# Designing a nanobody against the mRNA interferase RelE/StbE

The target, the mRNA interferase RelE/StbE from Nitrosomonas: MTYSVSIKQSALKSLKNIAHEDRLRIIAAIDQLKVSPTAGGVLKGEYSGLRRIRIGSYRVVYEIHDKKLTVLVIRIGHRREIYRRI

The starting nanobody, numbered sequentially along its chain: EVQLQASGGGFVQPGGSLRLSCAASGAISRVLAMGWFRQAPGKEREFVSAILLSSSGRHYYADSVKGRFTISRDNSKNTVYLQMNSLRAEDTATYYCAWVRARGPDDFFLYWGQGTQVTVSS

Structure prediction before any mutation:
Amino acid sequence: MTYSVSIKQSALKSLKNIAHEDRLRIIAAIDQLKVSPTAGGVLKGEYSGLRRIRIGSYRVVYEIHDKKLTVLVIRIGHRREIYRRI
Amino acid sequence: EVQLQASGGGFVQPGGSLRLSCAASGAISRVLAMGWFRQAPGKEREFVSAILLSSSGRHYYADSVKGRFTISRDNSKNTVYLQMNSLRAEDTATYYCAWVRARGPDDFFLYWGQGTQVTVSS
Repeated sequence: MTYSVSIKQSALKSLKNIAHEDRLRIIAAIDQLKVSPTAGGVLKGEYSGLRRIRIGSYRVVYEIHDKKLTVLVIRIGHRREIYRRI
Repeated sequence: EVQLQASGGGFVQPGGSLRLSCAASGAISRVLAMGWFRQAPGKEREFVSAILLSSSGRHYYADSVKGRFTISRDNSKNTVYLQMNSLRAEDTATYYCAWVRARGPDDFFLYWGQGTQVTVSS
């Protein structure tokens, strides 16, 4: 079963500011969510319902819409900044 | 362990064409993405092009090469090509391929191949 992946414009803008070597790893990791949407760890507390994957010092925060078979990438950023406001 | 071999470099006149290849060998598993980077003497390594090896097949180019370079892959997905047309002196560099592989669910690693020299000169 394969999910589609959508990326919020704000996350896409953040991705474009990341150096290309790290950006390539992040893009490849996001693409893998199509076949492994639950690969990321669940977030708790005020971020309940969201998941994240780690790519070096970067994080991708996303949610899964099982009924629509869609993964929505909400934030992409450095681990120091990603959890300040979602 | 994956071994990456970039080939196809050479000497060419301005306006000419070259085709670079990057093949994975060794303990080969399906890799997720491939990118081409280049480095001229005294400069930092810069991005050239990348392709996702999934069914989406999305590919990306640096602005400086759009319309002149084309990235592609073979059906086995273990060899990726860079067709370089309308070459200019500023394209002179050592070209490196890099592959992205998952080492775990949260671990995506960039592996680098040996470079191949491209020289564009009259």

All structures and mutation effects here come from computation, not from experiment.

## Design 1

Problem: How does the starting nanobody respond to Ser56Thr + Asp106Glu + Phe108Asp + Leu110Tyr?

Solution: Predicted binding is sharply reduced, and no reliable complex emerges. In the binder's CDR3 loop, Phe108 originally rests on target Ala29, Leu110 lies against target Glu21 and Arg25, and Asp106 forms a salt bridge with target Arg54. Replacing an aromatic ring with a charge may spoil that packing, though any of the mutations could contribute.

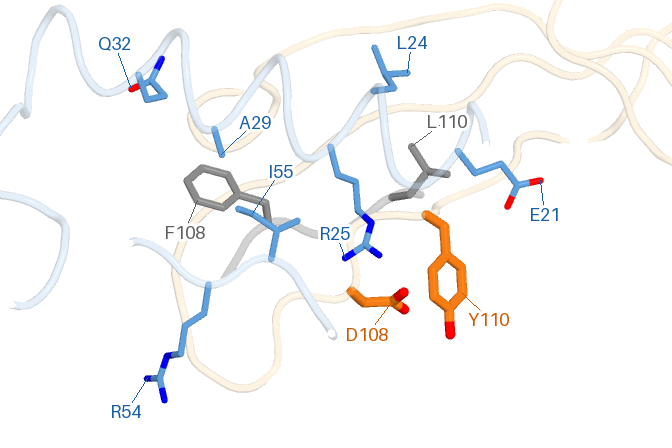
Leu110Tyr and Phe108Asp overlaid on the earlier pose near target Glu21, Arg25 and Ala29, with old side chains gray, new ones orange and target residues blue. Each close-up shows one of several predicted models, with close polar atoms joined by dashes; the text counts only contacts that most of the models share.

## Design 2

Problem: What does Ser54Trp + Asp107Ser + Phe109Leu + Leu110Ala do to the starting design?

Solution: The set is computed to be strongly unfavorable, leaving no dependable pose. Binder residues 107 and 109 only graze the target, so the other two are likelier causes. Tryptophan removes the CDR2 hydroxyl that hydrogen-bonds to target Asp31, and alanine offers much less surface to target Glu21 and Arg25.

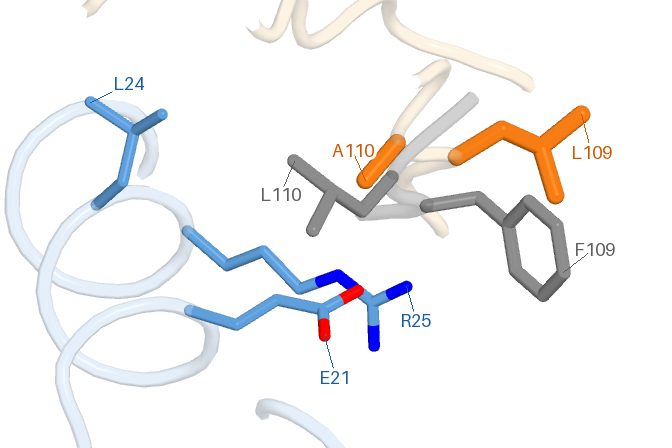
Leu110Ala and Phe109Leu beside target Glu21, Leu24 and Arg25.

## Design 3

Problem: What is the effect of Gly35Pro + Leu52Pro + Asp106Glu?

Solution: It is expected to hurt badly, and the binder cannot be placed with certainty. Glutamate keeps the charge that pairs with target Arg54. The prolines, however, restrict the backbone at Gly35, near target Leu24, and at Leu52, which contacts target Ile27 and Asp31. They may distort the binding face.

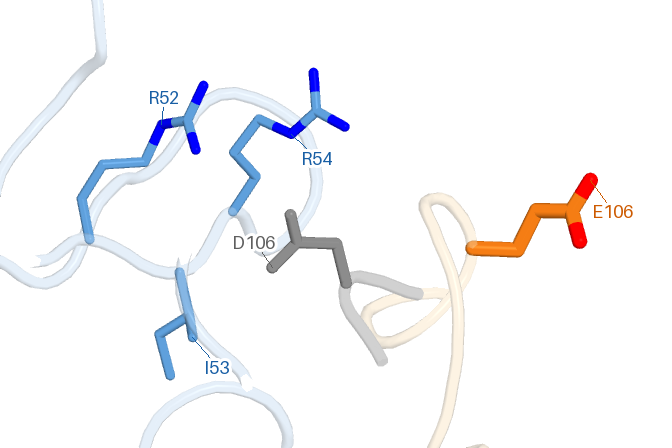
Asp106Glu overlaid on the earlier pose near target Arg52, Ile53 and Arg54.

## Design 4

Problem: How does Leu32Phe, alone in CDR1, compare with the baseline?

Solution: Predicted binding is reduced. Leucine touches both Ala28 and Gln32 on the target helix, whereas phenylalanine keeps only Gln32. The rigid ring seems to fit this surface less well than a branched chain. The starting design remains the baseline.

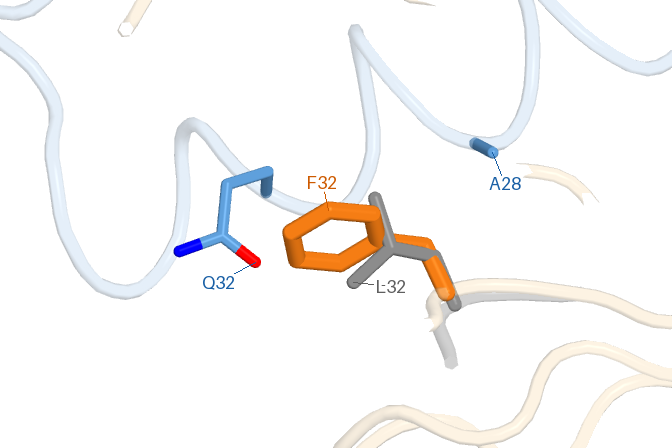
Leu32Phe next to target Ala28 and Gln32.

## Design 5

Problem: What follows from Leu52Asp + Asp106Gly + Phe108Leu + Phe109Ile?

Solution: The computed effect is very unfavorable, with no credible docking. Aspartate at binder position 52 replaces nonpolar contact with target Ile27 and probably faces the like charge of target Asp31. CDR3 also gives up its salt bridge to target Arg54 and its ring against target Ala29. These costs cannot be separated.

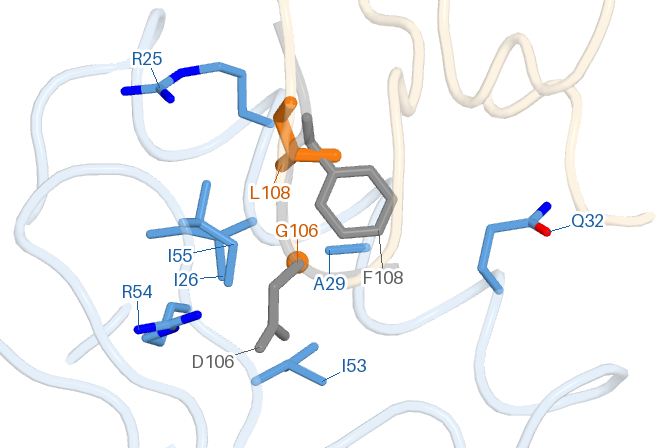
Phe108Leu and Asp106Gly overlaid on the earlier pose near target Arg25, Ala29 and Arg54.

## Design 6

Problem: What happens with Asp106Leu by itself?

Solution: Predicted binding is improved. The salt bridge and backbone hydrogen bond to target Arg54 disappear, and leucine settles against target Ala39 and Ile53 instead. The framework contacts shift too: binder Phe37 gains target Leu24, and Phe47 trades target His20 for Ala19, adding a backbone hydrogen bond. Binder Ala50 and Val100 lose target Leu24 and Arg25, respectively.

The salt bridge is evidently dispensable, and the gain may reflect this wider resettling as much as the leucine's own contacts. This becomes the baseline.

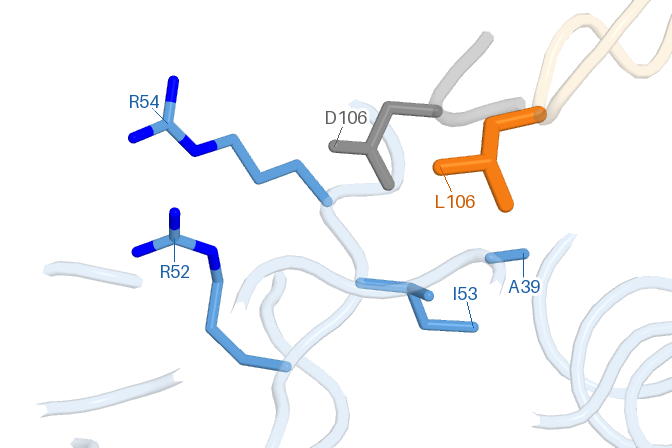
Asp106Leu near target Ala39, Ile53 and Arg54.

## Design 7

Problem: With Leu106 in place, what does Leu52Gly + Leu53Ala + Arg58Leu + Phe108Trp do?

Solution: The combination is expected to help. In CDR2, Arg58 had hydrogen-bonded to the backbone of target Val5. Leucine instead nestles against target Ile7, Ile27, Ile30 and Asp31, a largely nonpolar patch that suits it. Gly52 gives up the old leucine's packing, but the backbones of Ala53 and Leu58 now both hydrogen-bond to target Asp31.

In CDR3, Trp108 keeps the backbone bond to target Arg25 and covers target Ala28 and Ala29, fewer residues than phenylalanine reached. That hints that CDR2 supplies the gain, although no mutation is isolated. All four enter the baseline.

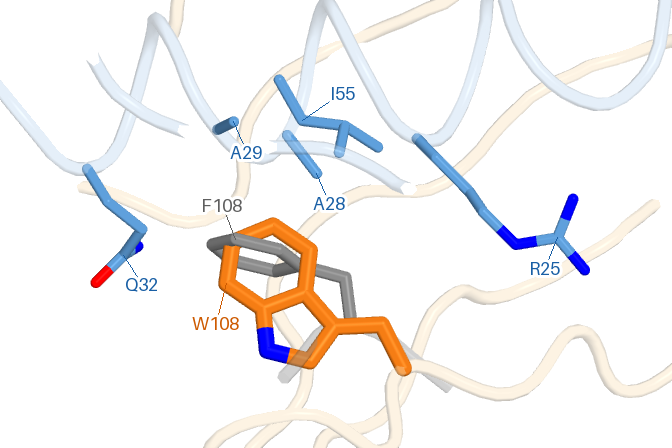
Phe108Trp against target Arg25, Ala28 and Ala29.

## Design 8

Problem: What does Asp107Pro do to this baseline?

Solution: Predicted binding is essentially unchanged. The aspartate has no lasting contact with the target, and proline merely brushes target Arg25 and Gly56. This CDR3 position appears to tolerate a stiffer backbone, but the mutation is not kept.

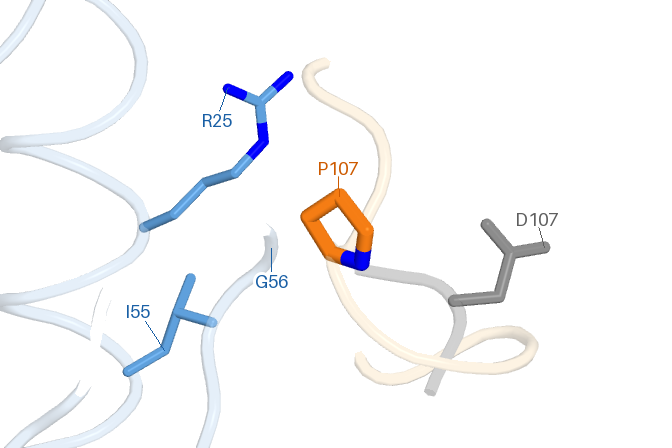
Asp107Pro near target Arg25, Ile55 and Gly56, with the old binder overlaid on the new pose.

## Design 9

Problem: How does Leu110Asp fare?

Solution: It is computed to be unfavorable. Aspartate forms a salt bridge with target Arg25 but forfeits leucine's packing across target Glu21, Leu24 and Arg25. Binder Trp112 also loses target Glu21, and Phe47 loses target Leu24. One ion pair apparently cannot repay the lost nonpolar cover, especially with the negative Glu21 nearby.

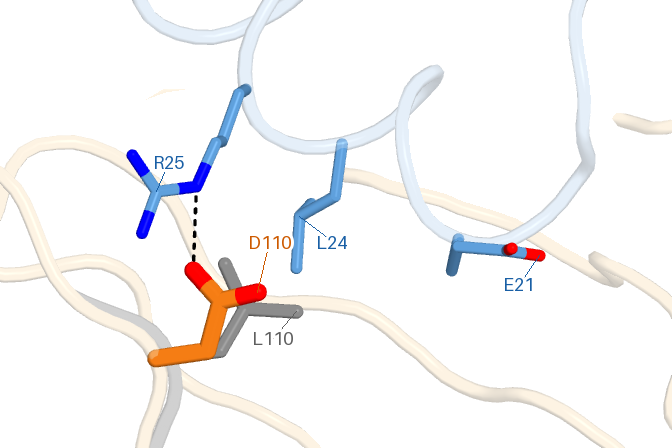
Leu110Asp beside target Glu21, Leu24 and Arg25.

## Design 10

Problem: What comes of Leu32Trp + Gly57Lys + Ala98Met?

Solution: Predicted binding falls steeply, and no trustworthy pose is found. Each mutation adds bulk: binder Leu32 sits against target Gln32, Gly57 skims target Asp31 and Lys34, and Ala98 lies at the edge of target Leu24. Crowding is plausible, and would echo the result with Phe32, but the culprit is unknown.

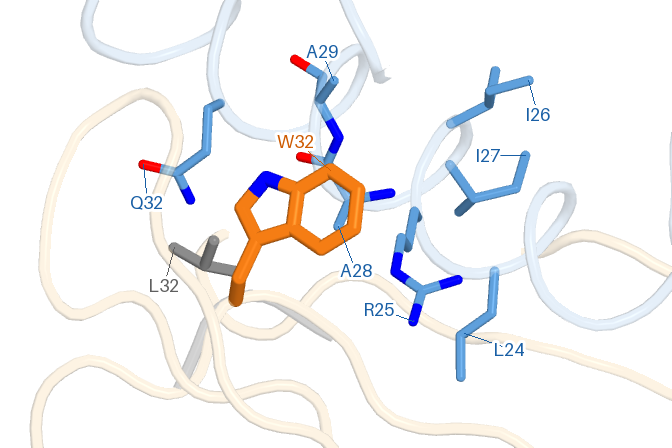
Leu32Trp overlaid on the earlier pose near target Ala28, Ala29 and Gln32.

## Design 11

Problem: What is the effect of the single mutation Gly52Phe?

Solution: This one change is expected to hurt severely, leaving the binder without a convincing placement. Glycine makes only glancing contact with target Asp31, so its value may be the room or flexibility it provides. Leucine fitted here in the original CDR2, but a ring probably keeps the remodelled loop from approaching the helix.

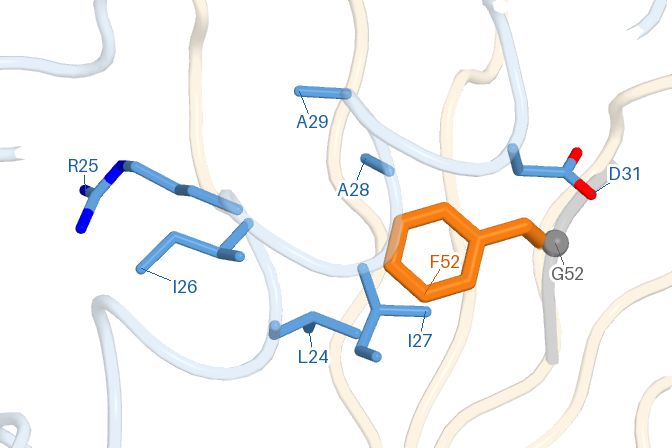
Gly52Phe overlaid on the earlier pose near target Ile27, Ala28 and Asp31.

## Design 12

Problem: How does the baseline respond to Gly52Arg + Trp108Gln + Leu110Asn?

Solution: The trio is computed to be highly unfavorable, and the docking becomes uncertain. Arginine could in principle pair with target Asp31, but it puts bulk where phenylalanine was not tolerated. Meanwhile, polar amides replace the two CDR3 side chains that cover target Leu24, Ala28 and Ala29, probably a poor match for those nonpolar residues.

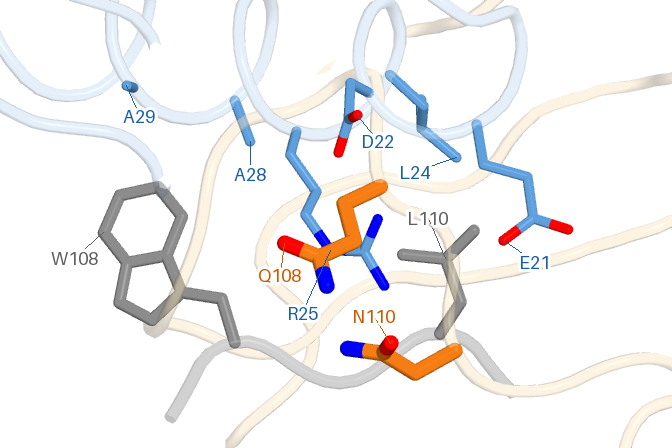
Trp108Gln and Leu110Asn overlaid on the earlier pose near target Leu24, Arg25, Ala28 and Ala29.

## Design 13

Problem: What does Leu32Thr + Met34Pro + Gly57Ser + Val100Thr change?

Solution: Predicted binding stays about level. Binder Thr100, shaped much like valine, keeps the packing on target Leu24 and Ala28. Pro34, like methionine, is scarcely in contact, and Thr32 lets go of target Gln32. Ser57 adds hydrogen bonds to target Asp31 and Lys34, while binder Ser54 switches from Asp31 to Lys34. Gains and losses seem to cancel, and the baseline stands.

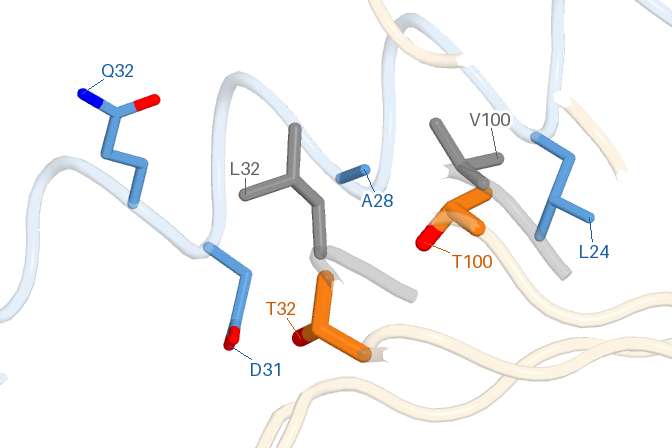
Val100Thr and Leu32Thr near target Leu24, Ala28, Asp31 and Gln32.

## Design 14

Problem: What results from Leu32Asp + Ala50Tyr + Gly57Asp + Leu110His?

Solution: A large reduction in binding is predicted, with no well-defined complex. Binder Ala50 sits against target Ile27, where tyrosine may not fit. Both new aspartates could be repelled by target Asp31, and histidine puts a polar ring where Leu110 covered target Leu24. Any of these might be responsible.

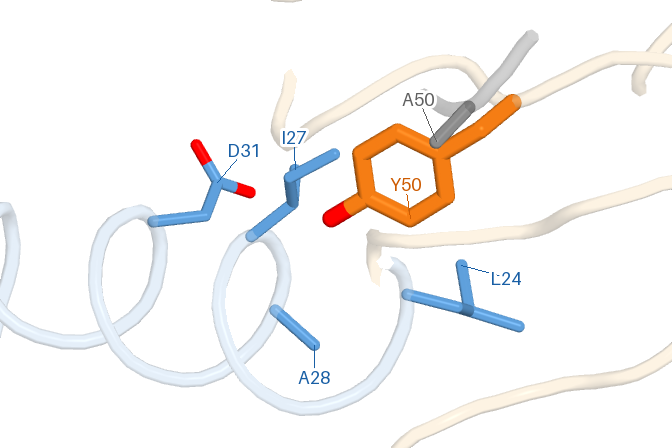
Ala50Tyr beside target Leu24, Ile27, Ala28 and Asp31.

## Design 15

Problem: How does Gly57Ile + Leu58Lys + Leu110Ile compare with the baseline?

Solution: It is expected to hurt considerably. Neither Ile57 nor Lys58 holds on to the target, and binder Ala53 and Ser54 lose hydrogen bonds to target Asp31. Position 110 moves from target Glu21, Leu24 and Arg25 to Ile27, Ala28 and Asp31, suggesting that the binder has slid along the helix. A likely trigger is lysine's poor match to the isoleucine patch that held Leu58.

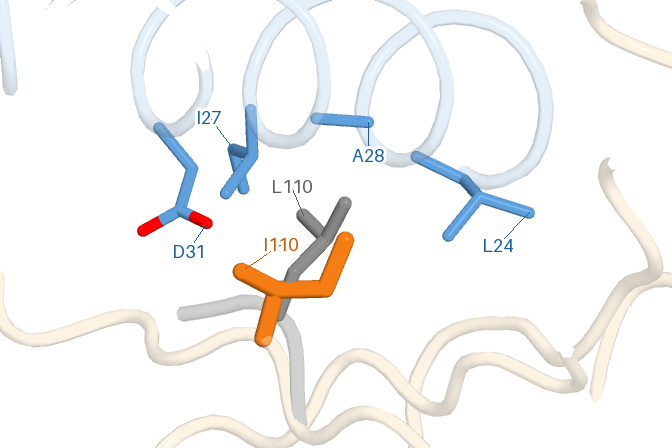
Leu110Ile near target Leu24, Ile27, Ala28 and Asp31, with the old binder overlaid on the new pose.

## Design 16

Problem: What does Arg30Gly + Leu106Asp + Asp107Pro do?

Solution: These mutations are computed to be favorable and join the baseline. None of the three positions has a stable target contact before or after, including 106, whose leucine has by now left the target. Direct contacts therefore do not explain the gain.

Elsewhere, binder Trp108 gains packing on target Arg25 and a hydrogen bond to the backbone of target Arg54. Leu58 trades target Ile27 for Lys34, and Leu32 loses target Gln32. A change in loop shape may be responsible, though Asp107Pro alone was neutral.

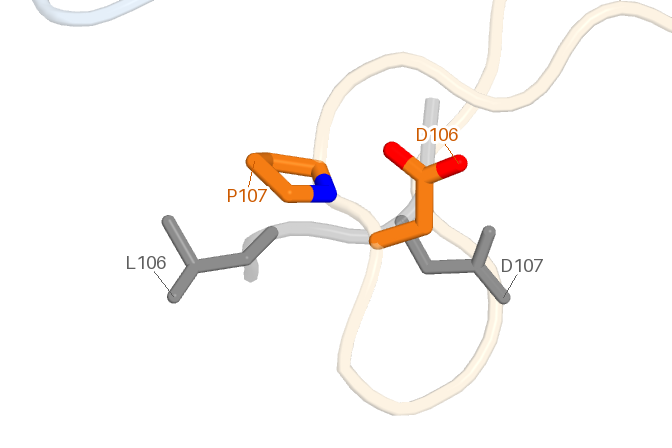
Leu106Asp and Asp107Pro, with no target residue close enough to be drawn.

## What the target wants

Design 16 is the best overall, with a confidently modelled interface and predicted binding far better than the start. It carries Arg30Gly + Leu52Gly + Leu53Ala + Arg58Leu + Asp107Pro + Phe108Trp, with position 106 back to aspartate.

Its sequence: EVQLQASGGGFVQPGGSLRLSCAASGAISGVLAMGWFRQAPGKEREFVSAIGASSSGLHYYADSVKGRFTISRDNSKNTVYLQMNSLRAEDTATYYCAWVRARGPDPWFLYWGQGTQVTVSS

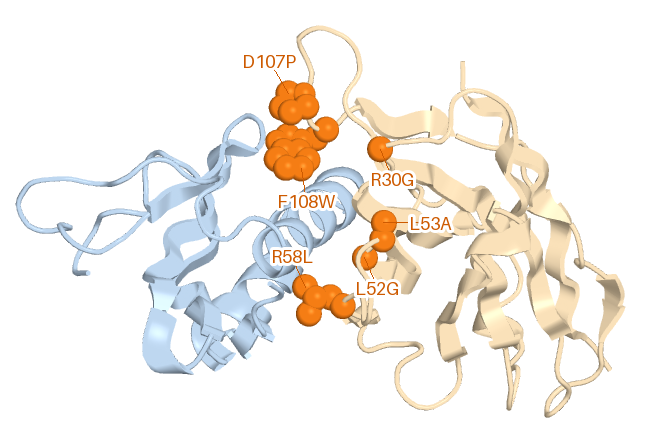
The final complex, with the target pale blue, the binder pale orange and side chains that differ from the start as orange spheres.

The predictions favor broad nonpolar coverage of the target helix running from His20 to Lys34. In CDR3, that means an aromatic residue at 108 over target Arg25, Ala28 and Ala29, leucine at 110 over target Glu21, Leu24 and Arg25, and a compact side chain at 100 against target Leu24 and Ala28.

In CDR2, they favor leucine at 58 against target Ile30, with small residues at 50 and 52 to 54. Target Asp31 is then met by hydrogen bonds from the loop's backbone and Ser54.

The framework supplies the rest of the modelled interface, though these residues were never varied. Binder Phe37 and Phe47 cover target His20 and Leu24, Tyr60 contacts target Leu12, Leu15 and Ile27, and Trp112 rests on target Glu21. Binder Arg45 and Asp63 form salt bridges with target Glu21 and Lys16, respectively.

The predictions argue against aromatic rings at binder positions 32 and 52 and against trading Leu110's packing for a salt bridge. Less certainly, since these came in combinations, they disfavor bulk at 50 or 57 and polar or charged side chains at 58 or 108.